Engineer: One phenylalanine stands out on this target. It sits on a helix, large and greasy, and much of the starting binder gathers around it. The target is a nucleotidyltransferase from Eubacteriales, and the binder is a small three-helix protein.
Target sequence: MIYTVDEIRAIMSPIAAIHGVKRVSLFGSYARGEATEDSDVDLLIDRGAIRTAFQMGDLYEELSDALAKELDLVTTKGVGRQFRENIMRDEVLLWDSMDGSDRPTSPSAV
Starting binder: PYFSWREAVKELKRLKKELKAAKSGKAKKKVKKALRKLGRRIAEKDDKRFPSFDEEIEAVAAQ

Computed backbone of the complex, before any changes:
């Protein structure tokens, strides 16, 4: 199974909302349009309201189960500056809690 | 160059199961020690703002 970006967004967005995640971006092969059947889904998150390590585990398991894929789940606090700069080129915003209001979605808005 | 939660989650899940299954205080203490060690590794690599983890461990142990 190879997802589109829109399919990943549709699956993960309600889960991110329930867990109180602040922001989710896609990186890696899916973000570059290079995913294969064996590709992991690589997610960069700003964890927002998640306060405990077990809550992070619950988030990971729920996303992995919903996508039926292995994940790389990485937080904005768990990356070095070099890595963050490297993925900025390819990063695709999937979900932003500030955009979950009534505003129309736009890539440039987030 | 980055910390992925993939392996940490597997270990957290395993240790949480072990803690719930532990029958004695000695067994629980052993698993709690492993969980606290994992929590320190996470804090070194990700976010020190998981200050409730010790309380969370105790809550699981009380289940």
């Amino acid at each position: 199974m190879i997802y589109t970006v829109d399919e990943i967004r549709a699956i993960m967005s309600p889960i991110a909302a329930i867990h109180g995640v602040k922001r989710v971006s896609l990186f890696g092969s899916y973000a570059r349009g290079e995913a294969t059947e064996d590709s992991d889904v690589d997610l960069l998150i700003d964890r927002g309201a998640i306060r405990t390590a077990f809550q992070m585990g619950d988030l990971y398991e729920e996303l992995s189960d919903a996508l039926a894929k292995e994940l790389d789940l990485v937080t904005t606090k768990g990356v070095g500056r070099q890595f963050r700069e490297n993925i900025m080129r390819d990063e695709v915003l999937l979900w932003d809690s500030m955009d979950g209001s009534d505003r129309p979605t736009s890539p440039s808005a987030v | 160059p980055y910390f992925s939660w993939r392996e940490a989650v597997k270990e957290l899940k395993r240790l949480k199961k072990e803690l719930k299954a532990a029958k004695s205080g000695k067994a629980k203490k052993k698993v709690k020690k492993a969980l606290r060690k994992l929590g320190r590794r996470i804090a070194e690599k990700d976010d020190k703002r998981f200050p409730s983890f010790d309380e969370e461990i105790e809550a699981v142990a009380a289940q």

Analyst: That residue is the target's Phe54. Nearby, acidic Asp40, Glu70 and Asp72 form one charged patch, and basic Arg47, Arg51 and Lys77 form another. Nothing here has been tested in a lab: the structures are modelled, and each effect is called from the score a structure prediction model gives the interface.

Engineer: Begin with W5L + R6I, on the binder's first helix. Trp5 lies against the target's Ala53, Met56 and Leu73 and pairs with Leu73 backbone to backbone. Arg6 forms salt bridges with Asp40 and Asp72 and covers Tyr60.

Analyst: The variant is far less likely to bind, by the model, so the starting design remains the incumbent. No trustworthy pose emerges, so new contacts can't be read. Isoleucine has no charge to offer the two aspartates, and leucine is smaller than tryptophan; either loss may contribute.

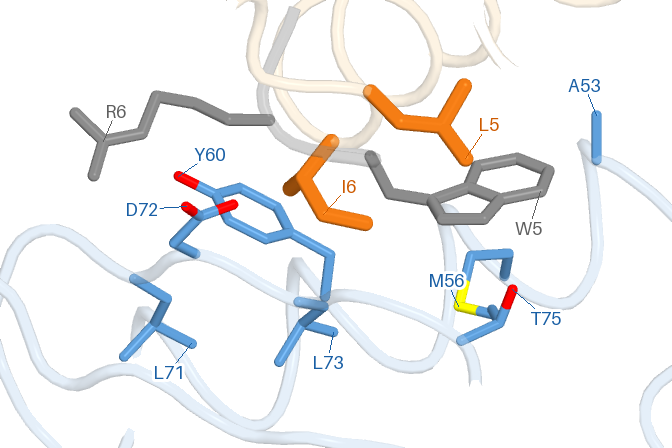
Close-up of W5L and R6I near the target's Ala53, Met56, Tyr60 and Asp72, with old side chains gray, new ones orange and target residues blue. The close-ups each come from a single predicted structure, whose polar contacts are dashed; the text counts only contacts that most of the models share.

Engineer: Next is L12F + D47E. Leu12, on the first helix, touches the target's Ala53 and Phe54. Asp47, in a loop, forms a salt bridge with Arg47 and rests on Lys77.

Analyst: This one is inferior by the score, and the incumbent stays. The model doesn't settle on a pose here either. Glutamate keeps the negative charge, so charge alone doesn't account for the result; the larger side chains may fit less well.

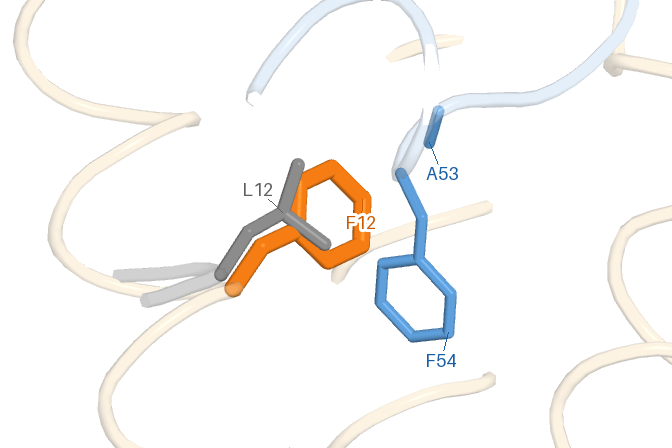
Close-up of L12F beside the target's Ala53 and Phe54.

Engineer: Now the binder's first loop, with P1S + Y2P. Pro1 only grazes the target's Gly80 and Phe83. Tyr2 hydrogen-bonds to Asp72 and lies against Val74, Val79 and Phe83.

Analyst: The pair is predicted to be beneficial and becomes the incumbent. Pro2 keeps Val79 and Phe83 but gives up Val74 and the bond to Asp72, while Ser1 has no lasting contact. Elsewhere, Asp46 gains a backbone pairing with the target's Gly78, as Phe3 loses its own. The contacts don't explain the gain.

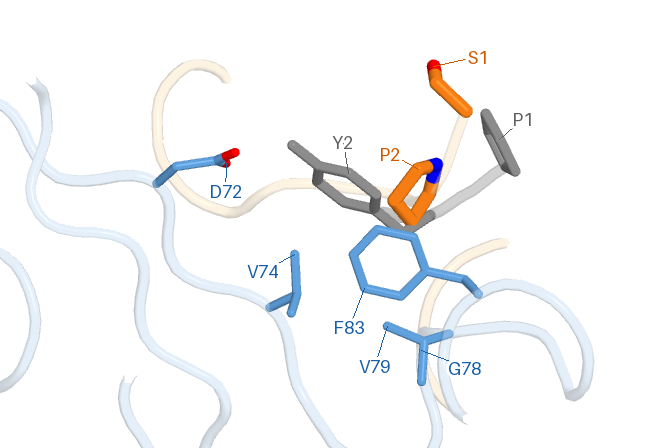
Close-up of P1S and Y2P near the target's Asp72, Val74, Val79 and Phe83.

Engineer: Take L12K + D47E on that design. Leu12 again covers Ala53 and Phe54, and Asp47 again bridges to Arg47 and rests on Lys77.

Analyst: It is a much poorer predicted binder, and the incumbent holds. There is no reliable pose to inspect. A charged lysine is probably a poor replacement for leucine beside Phe54, though D47E may share the blame.

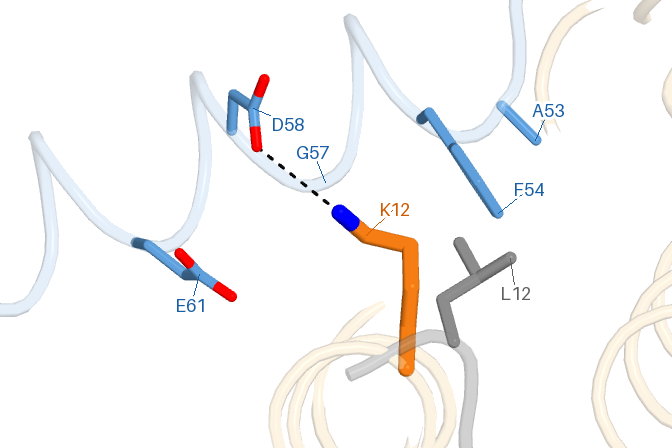
Close-up of L12K near the target's Ala53, Phe54, Asp58 and Glu61.

Engineer: What about S4G + E56V? Ser4, in the first loop, hydrogen-bonds to the target's Asp72. Glu56, on the third helix, hydrogen-bonds to Thr52 and lies against Thr52 and Phe54.

Analyst: The variant is computed to be strongly unfavorable, and it is dropped. Val56 still covers Thr52 and Phe54, but its hydrogen bond is gone; Gly4 just brushes Leu73 and Val74. Neither new side chain can hydrogen-bond, which likely matters at these polar contacts.

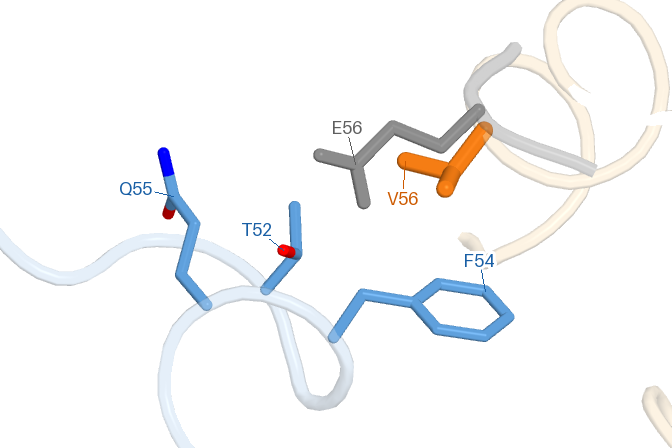
Close-up of E56V near the target's Thr52, Phe54 and Gln55.

Engineer: Position 4 comes up again in S4A + V60M. Ser4 still bonds to Asp72, while Val60, on the third helix, only skims Phe54.

Analyst: Predicted to be deleterious, so the incumbent is unchanged. Met60 does gain contact with Phe54, and Arg6 regains its salt bridge with the target's Asp72. Ala4, however, has no polar group to replace serine's bond to that aspartate, a plausible cost.

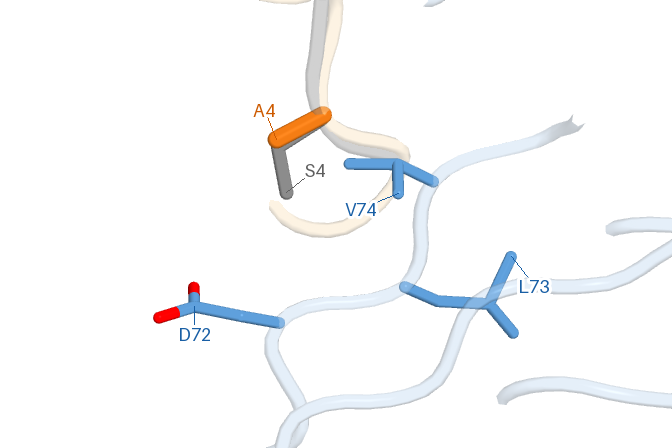
Close-up of S4A near the target's Asp72, Leu73 and Val74.

Engineer: Then R6I + V9M, both on the first helix. In the incumbent, Arg6 bridges to the target's Asp40 and touches Tyr60 and Glu70. Val9 nestles against Gly57, Tyr60 and Glu61.

Analyst: By the score it is far inferior, and it isn't kept. The modelled pose is too uncertain to give contacts. Losing arginine's positive charge in an acidic patch is a likely factor, but V9M can't be cleared.

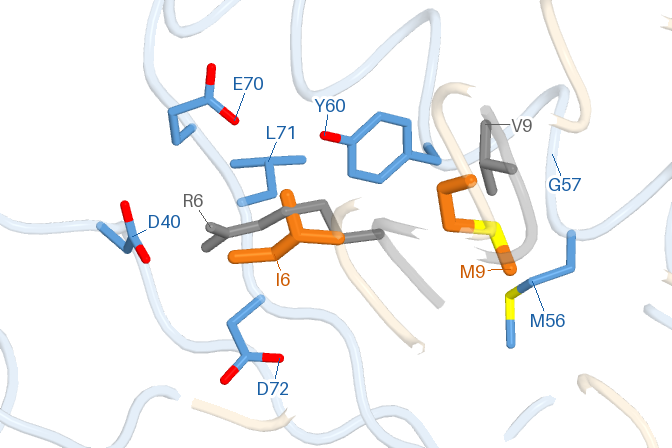
Close-up of R6I and V9M near the target's Asp40, Tyr60, Glu70 and Asp72.

Engineer: Turn to the loop before the third helix, with F50Y + P51E. Phe50 spreads over the target's Arg47, Arg51, Thr52, Ala53 and Met56. Pro51 rests on Arg51.

Analyst: This variant is more likely to bind, by the model, and both mutations are carried forward. Tyr50 keeps only Arg47 and Thr52. Glu51 stays on Arg51 and adds a backbone-to-backbone hydrogen bond with it. A negative side chain beside that arginine is a reasonable explanation, although Ser4 loses its bond to Asp72 and the two mutations aren't separated.

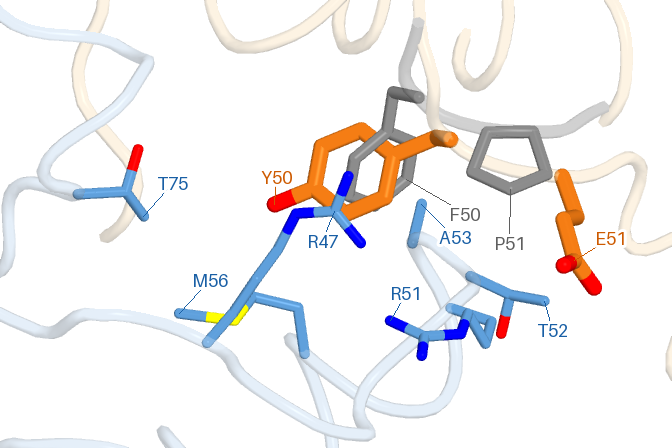
Close-up of F50Y and P51E near the target's Arg47, Arg51, Thr52 and Met56.

Engineer: Consider L12Q + D47Y on the new incumbent. Leu12 now touches Phe54 alone, and Asp47 keeps its salt bridge with Arg47 and its contact with Lys77.

Analyst: The prediction is strongly deleterious, and the incumbent stands. Its pose can't be trusted in detail. Glutamine is more polar than leucine beside Phe54, and tyrosine lacks aspartate's charge for Arg47; both could hurt.

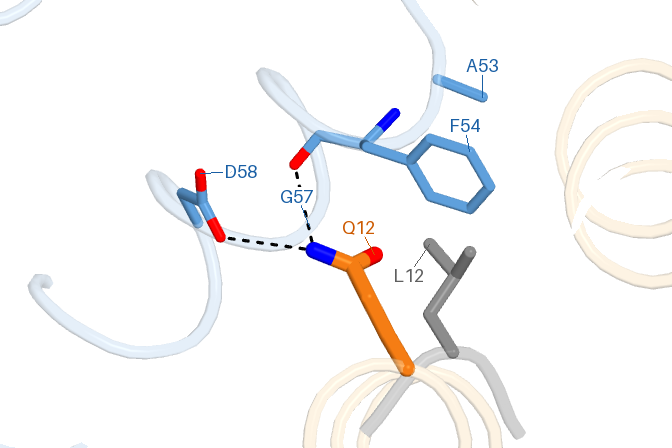
Close-up of L12Q near the target's Ala53, Phe54, Gly57 and Asp58.

Engineer: And R6L + D47K? Arg6 has salt bridges with the target's Asp40 and Glu70, covers Tyr60 and hydrogen-bonds to the backbone of Leu71. Asp47 is as before.

Analyst: Far less likely to bind, by the model; it goes no further. Leu6 keeps only Tyr60, and Lys47 merely grazes Lys77 and Gly78. The likely problem is charge: one mutation removes a positive group from an acidic patch, and the other puts one into a basic patch.

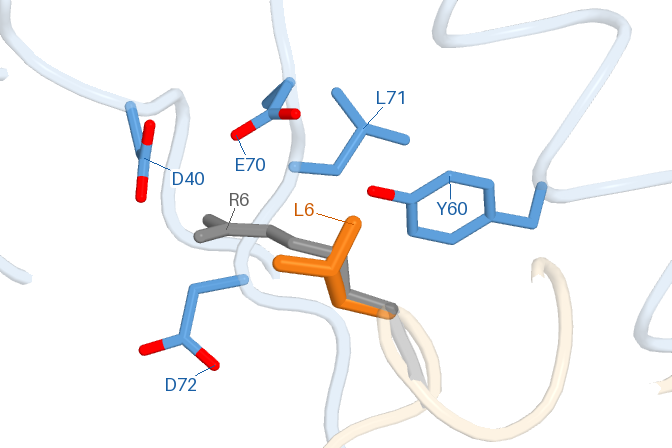
Close-up of R6L near the target's Asp40, Tyr60, Glu70 and Asp72.

Engineer: Arg49, in the loop after the second helix, sits near the target's Lys77, like charge facing like. The variant is R49P + E51Q; Glu51 pairs with Arg51 through the backbone and rests on it.

Analyst: It is a far poorer predicted binder despite losing that like-charge contact, so the incumbent remains. Pro49 just skims Arg47 and Arg51. Gln51 keeps the backbone pairing and the contact with Arg51, but not glutamate's negative charge, which may be part of the cost.

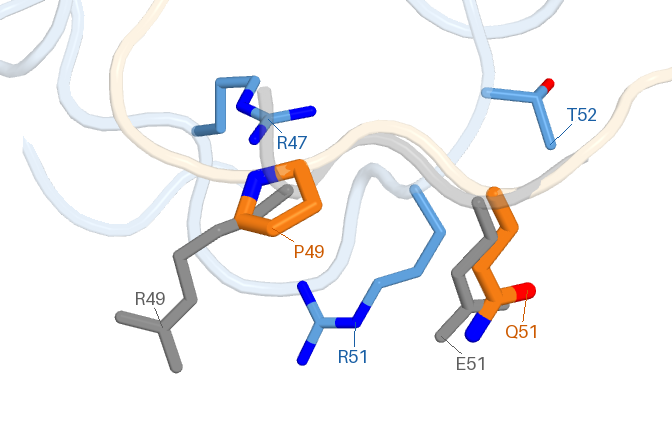
Close-up of R49P and E51Q near the target's Arg47, Arg51 and Thr52.

Engineer: Try E51P + I57L. Glu51 has the same contacts with Arg51, and Ile57, on the third helix, lies against Phe54.

Analyst: Computed to be unfavorable, and not adopted. Leu57 still covers Phe54. Pro51 shifts to the target's Thr52 and loses the backbone pairing with Arg51; proline has neither glutamate's charge nor a backbone NH, so a weaker fit there is plausible.

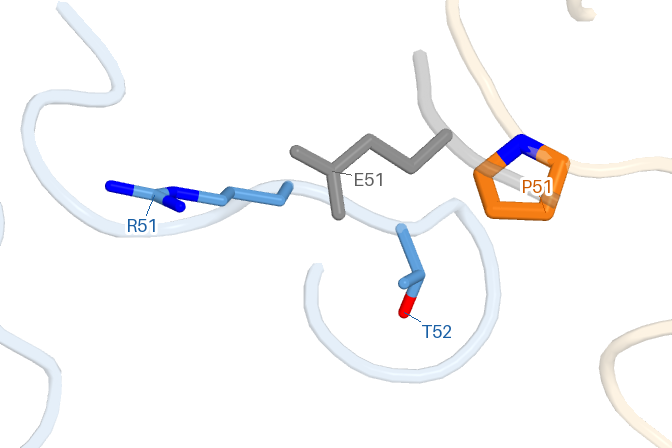
Close-up of E51P near the target's Arg51 and Thr52.

Engineer: How does R49W + E51W do? Arg49 is near Lys77, and Glu51 pairs with Arg51.

Analyst: Inferior by the score, so the incumbent keeps its place. Trp51 spreads across the target's Arg47, Arg51, Thr52, Ala53 and Met56, yet the backbone pairing disappears; Trp49 only brushes Arg51 and Lys77. Broader contact doesn't appear to make up for the lost negative charge.

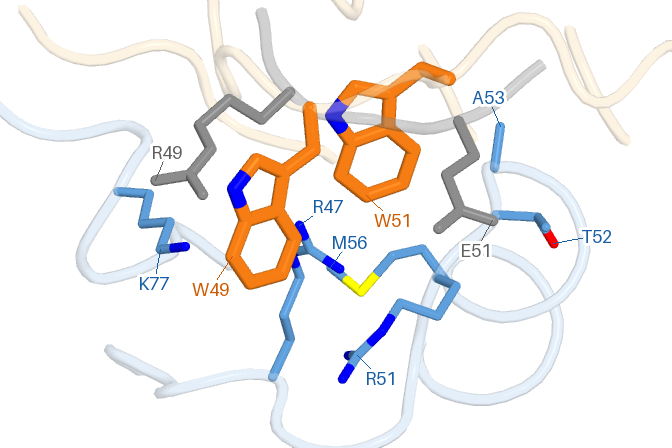
Close-up of R49W and E51W near the target's Arg47, Arg51, Met56 and Lys77, with the old binder laid onto the new pose.

Engineer: Back on the third helix, there is E56R + V60A. Glu56 hydrogen-bonds to Thr52 and covers it along with Phe54. Val60 has only a faint contact with Phe54.

Analyst: The variant is predicted to be deleterious and is set aside. Arg56 lies against Phe54 and Gln55 but loses the bond to Thr52, while Ala60 has no steady contact. Losing that polar contact is a possible cause, with V60A's share unknown.

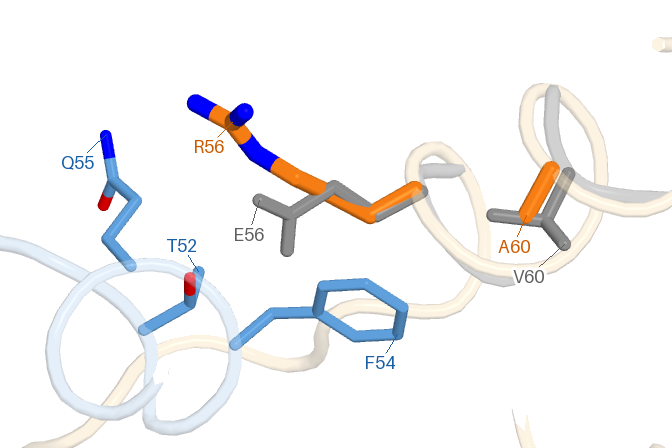
Close-up of E56R and V60A near the target's Thr52, Phe54 and Gln55.

Engineer: Two phenylalanines come in with K16F + I57F. Lys16, on the first helix, touches Phe54 and forms a salt bridge with the target's Asp58. Ile57 lies against Phe54.

Analyst: By the model it is much less likely to bind, and the incumbent is retained. The new contacts are unresolved. Phenylalanine can't replace lysine's charge opposite Asp58, and its added bulk may not fit around Phe54.

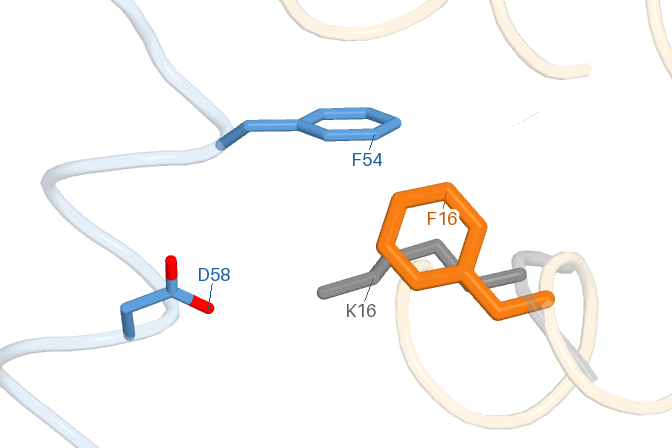
Close-up of K16F near the target's Phe54 and Asp58, with the variant laid onto the earlier design's pose.

Engineer: Next, S4N + F53M. Ser4 has no steady contact in the incumbent. Phe53, in the loop before the third helix, touches the target's Thr52, Ala53 and Phe54.

Analyst: This is a better predicted binder, and it becomes the incumbent. Asn4 hydrogen-bonds to Asp72 and to the backbone of Leu73. Met53 keeps Ala53 and Phe54, and Arg6 regains its salt bridge with Asp72. Asparagine's longer polar side chain plausibly suits this spot, though F53M may contribute.

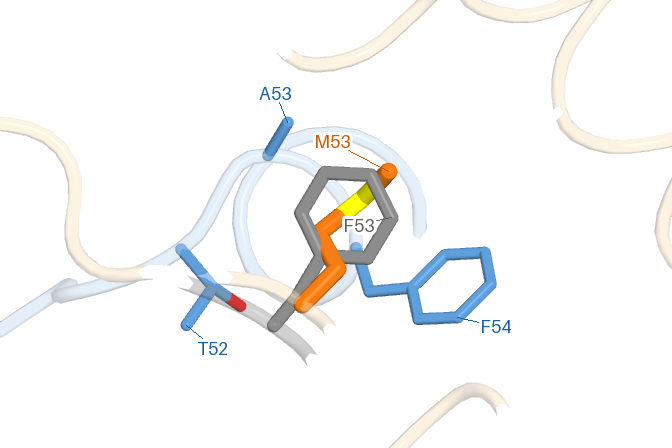
Close-up of F53M near the target's Thr52, Ala53 and Phe54.

Engineer: On that design, D47L + S52D. Asp47 bridges to Arg47 and rests on Lys77, and Ser52 barely reaches the target's Thr52.

Analyst: Strongly unfavorable, as computed, so it isn't carried forward. Leu47 only grazes Lys77, and Asp52 does no more than serine did. An uncharged leucine can't answer Arg47, which probably counts against it.

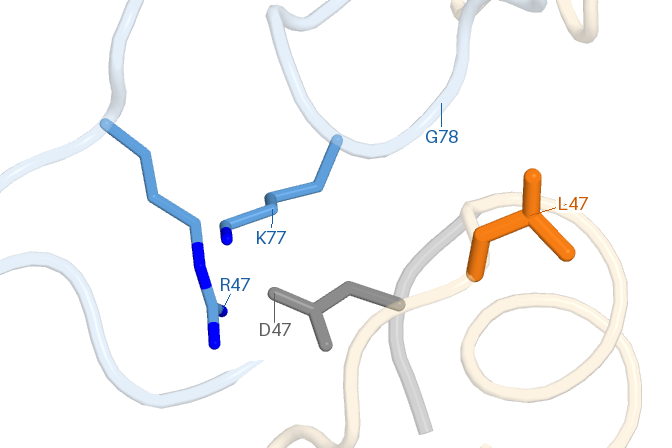
Close-up of D47L near the target's Arg47, Lys77 and Gly78.

Engineer: Then D46A + Y50W. Asp46, at the end of the second helix, hydrogen-bonds to the target's Thr75 and pairs with Gly78 through the backbone. Tyr50 lies on Arg47, Thr52 and Met56.

Analyst: Far inferior by the score; the incumbent stays. Trp50 widens its reach to the target's Ile50 and Arg51, but Ala46 only brushes Lys77 and Gly78. Alanine can't make aspartate's side-chain hydrogen bond, a likely loss.

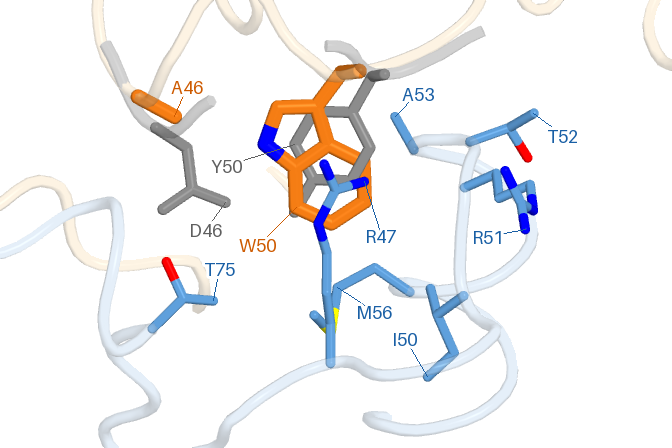
Close-up of D46A and Y50W near the target's Arg47, Ile50, Arg51 and Thr75.

Engineer: And D46N + E51M? Asp46 is as just described, and Glu51 now adds a salt bridge to its backbone pairing with Arg51.

Analyst: It is predicted to be strongly deleterious and is rejected. Asn46 keeps the bond to Thr75 but loses the backbone pairing with Gly78. Met51 keeps its pairing with Arg51 but not the salt bridge. Both mutations remove negative charge near basic residues, which may be the shared fault.

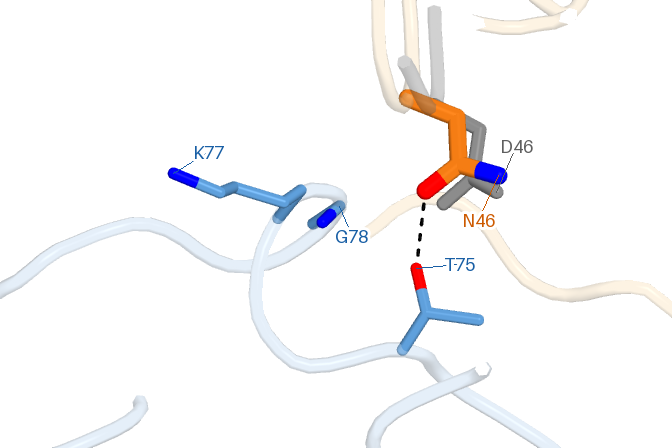
Close-up of D46N near the target's Thr75, Lys77 and Gly78.

Engineer: Which design ends up on top?

Analyst: The S4N + F53M variant, which also carries P1S, Y2P, F50Y and P51E. It is predicted to be far superior to the start.
Final binder: SPFNWREAVKELKRLKKELKAAKSGKAKKKVKKALRKLGRRIAEKDDKRYESMDEEIEAVAAQ

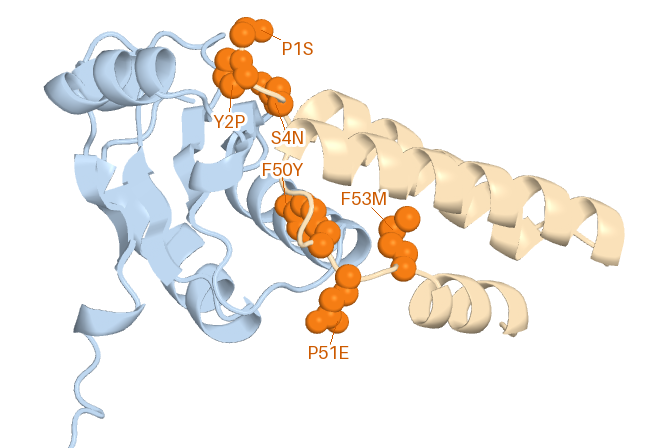
The whole final complex, with the target pale blue, the binder pale orange and the side chains that differ from the start as orange spheres.

Engineer: So what does this target want from a binder?

Analyst: The predictions favor matching each patch in kind. Against the acidic patch, keep arginine at 6: isoleucine and leucine both fare far worse, always alongside another mutation. Lysine at 16 suits Asp58. At 4, a side chain that can hydrogen-bond to Asp72 looks useful, with asparagine in the best design and glycine and alanine in losing pairs.

Against the basic patch, favor aspartate at 46 and 47 and glutamate at 51. Charge isn't everything, since D47E also sits in losing pairs. At 51, glutamine, proline, tryptophan and methionine all lose in company.

Around Phe54, keep leucine at 12, with glutamate at 56 reaching Thr52. Phenylalanine, lysine and glutamine at 12 all lose, but always with a change at 47, so the blame is shared. Tryptophan at 5 also looks worth keeping.

Avoid stripping charge from the salt bridges, and don't count on sheer size: tryptophan at 50 or 51 touches more of the target, yet its variants score worse. Since every variant pairs two mutations, single changes would be the clearest next check.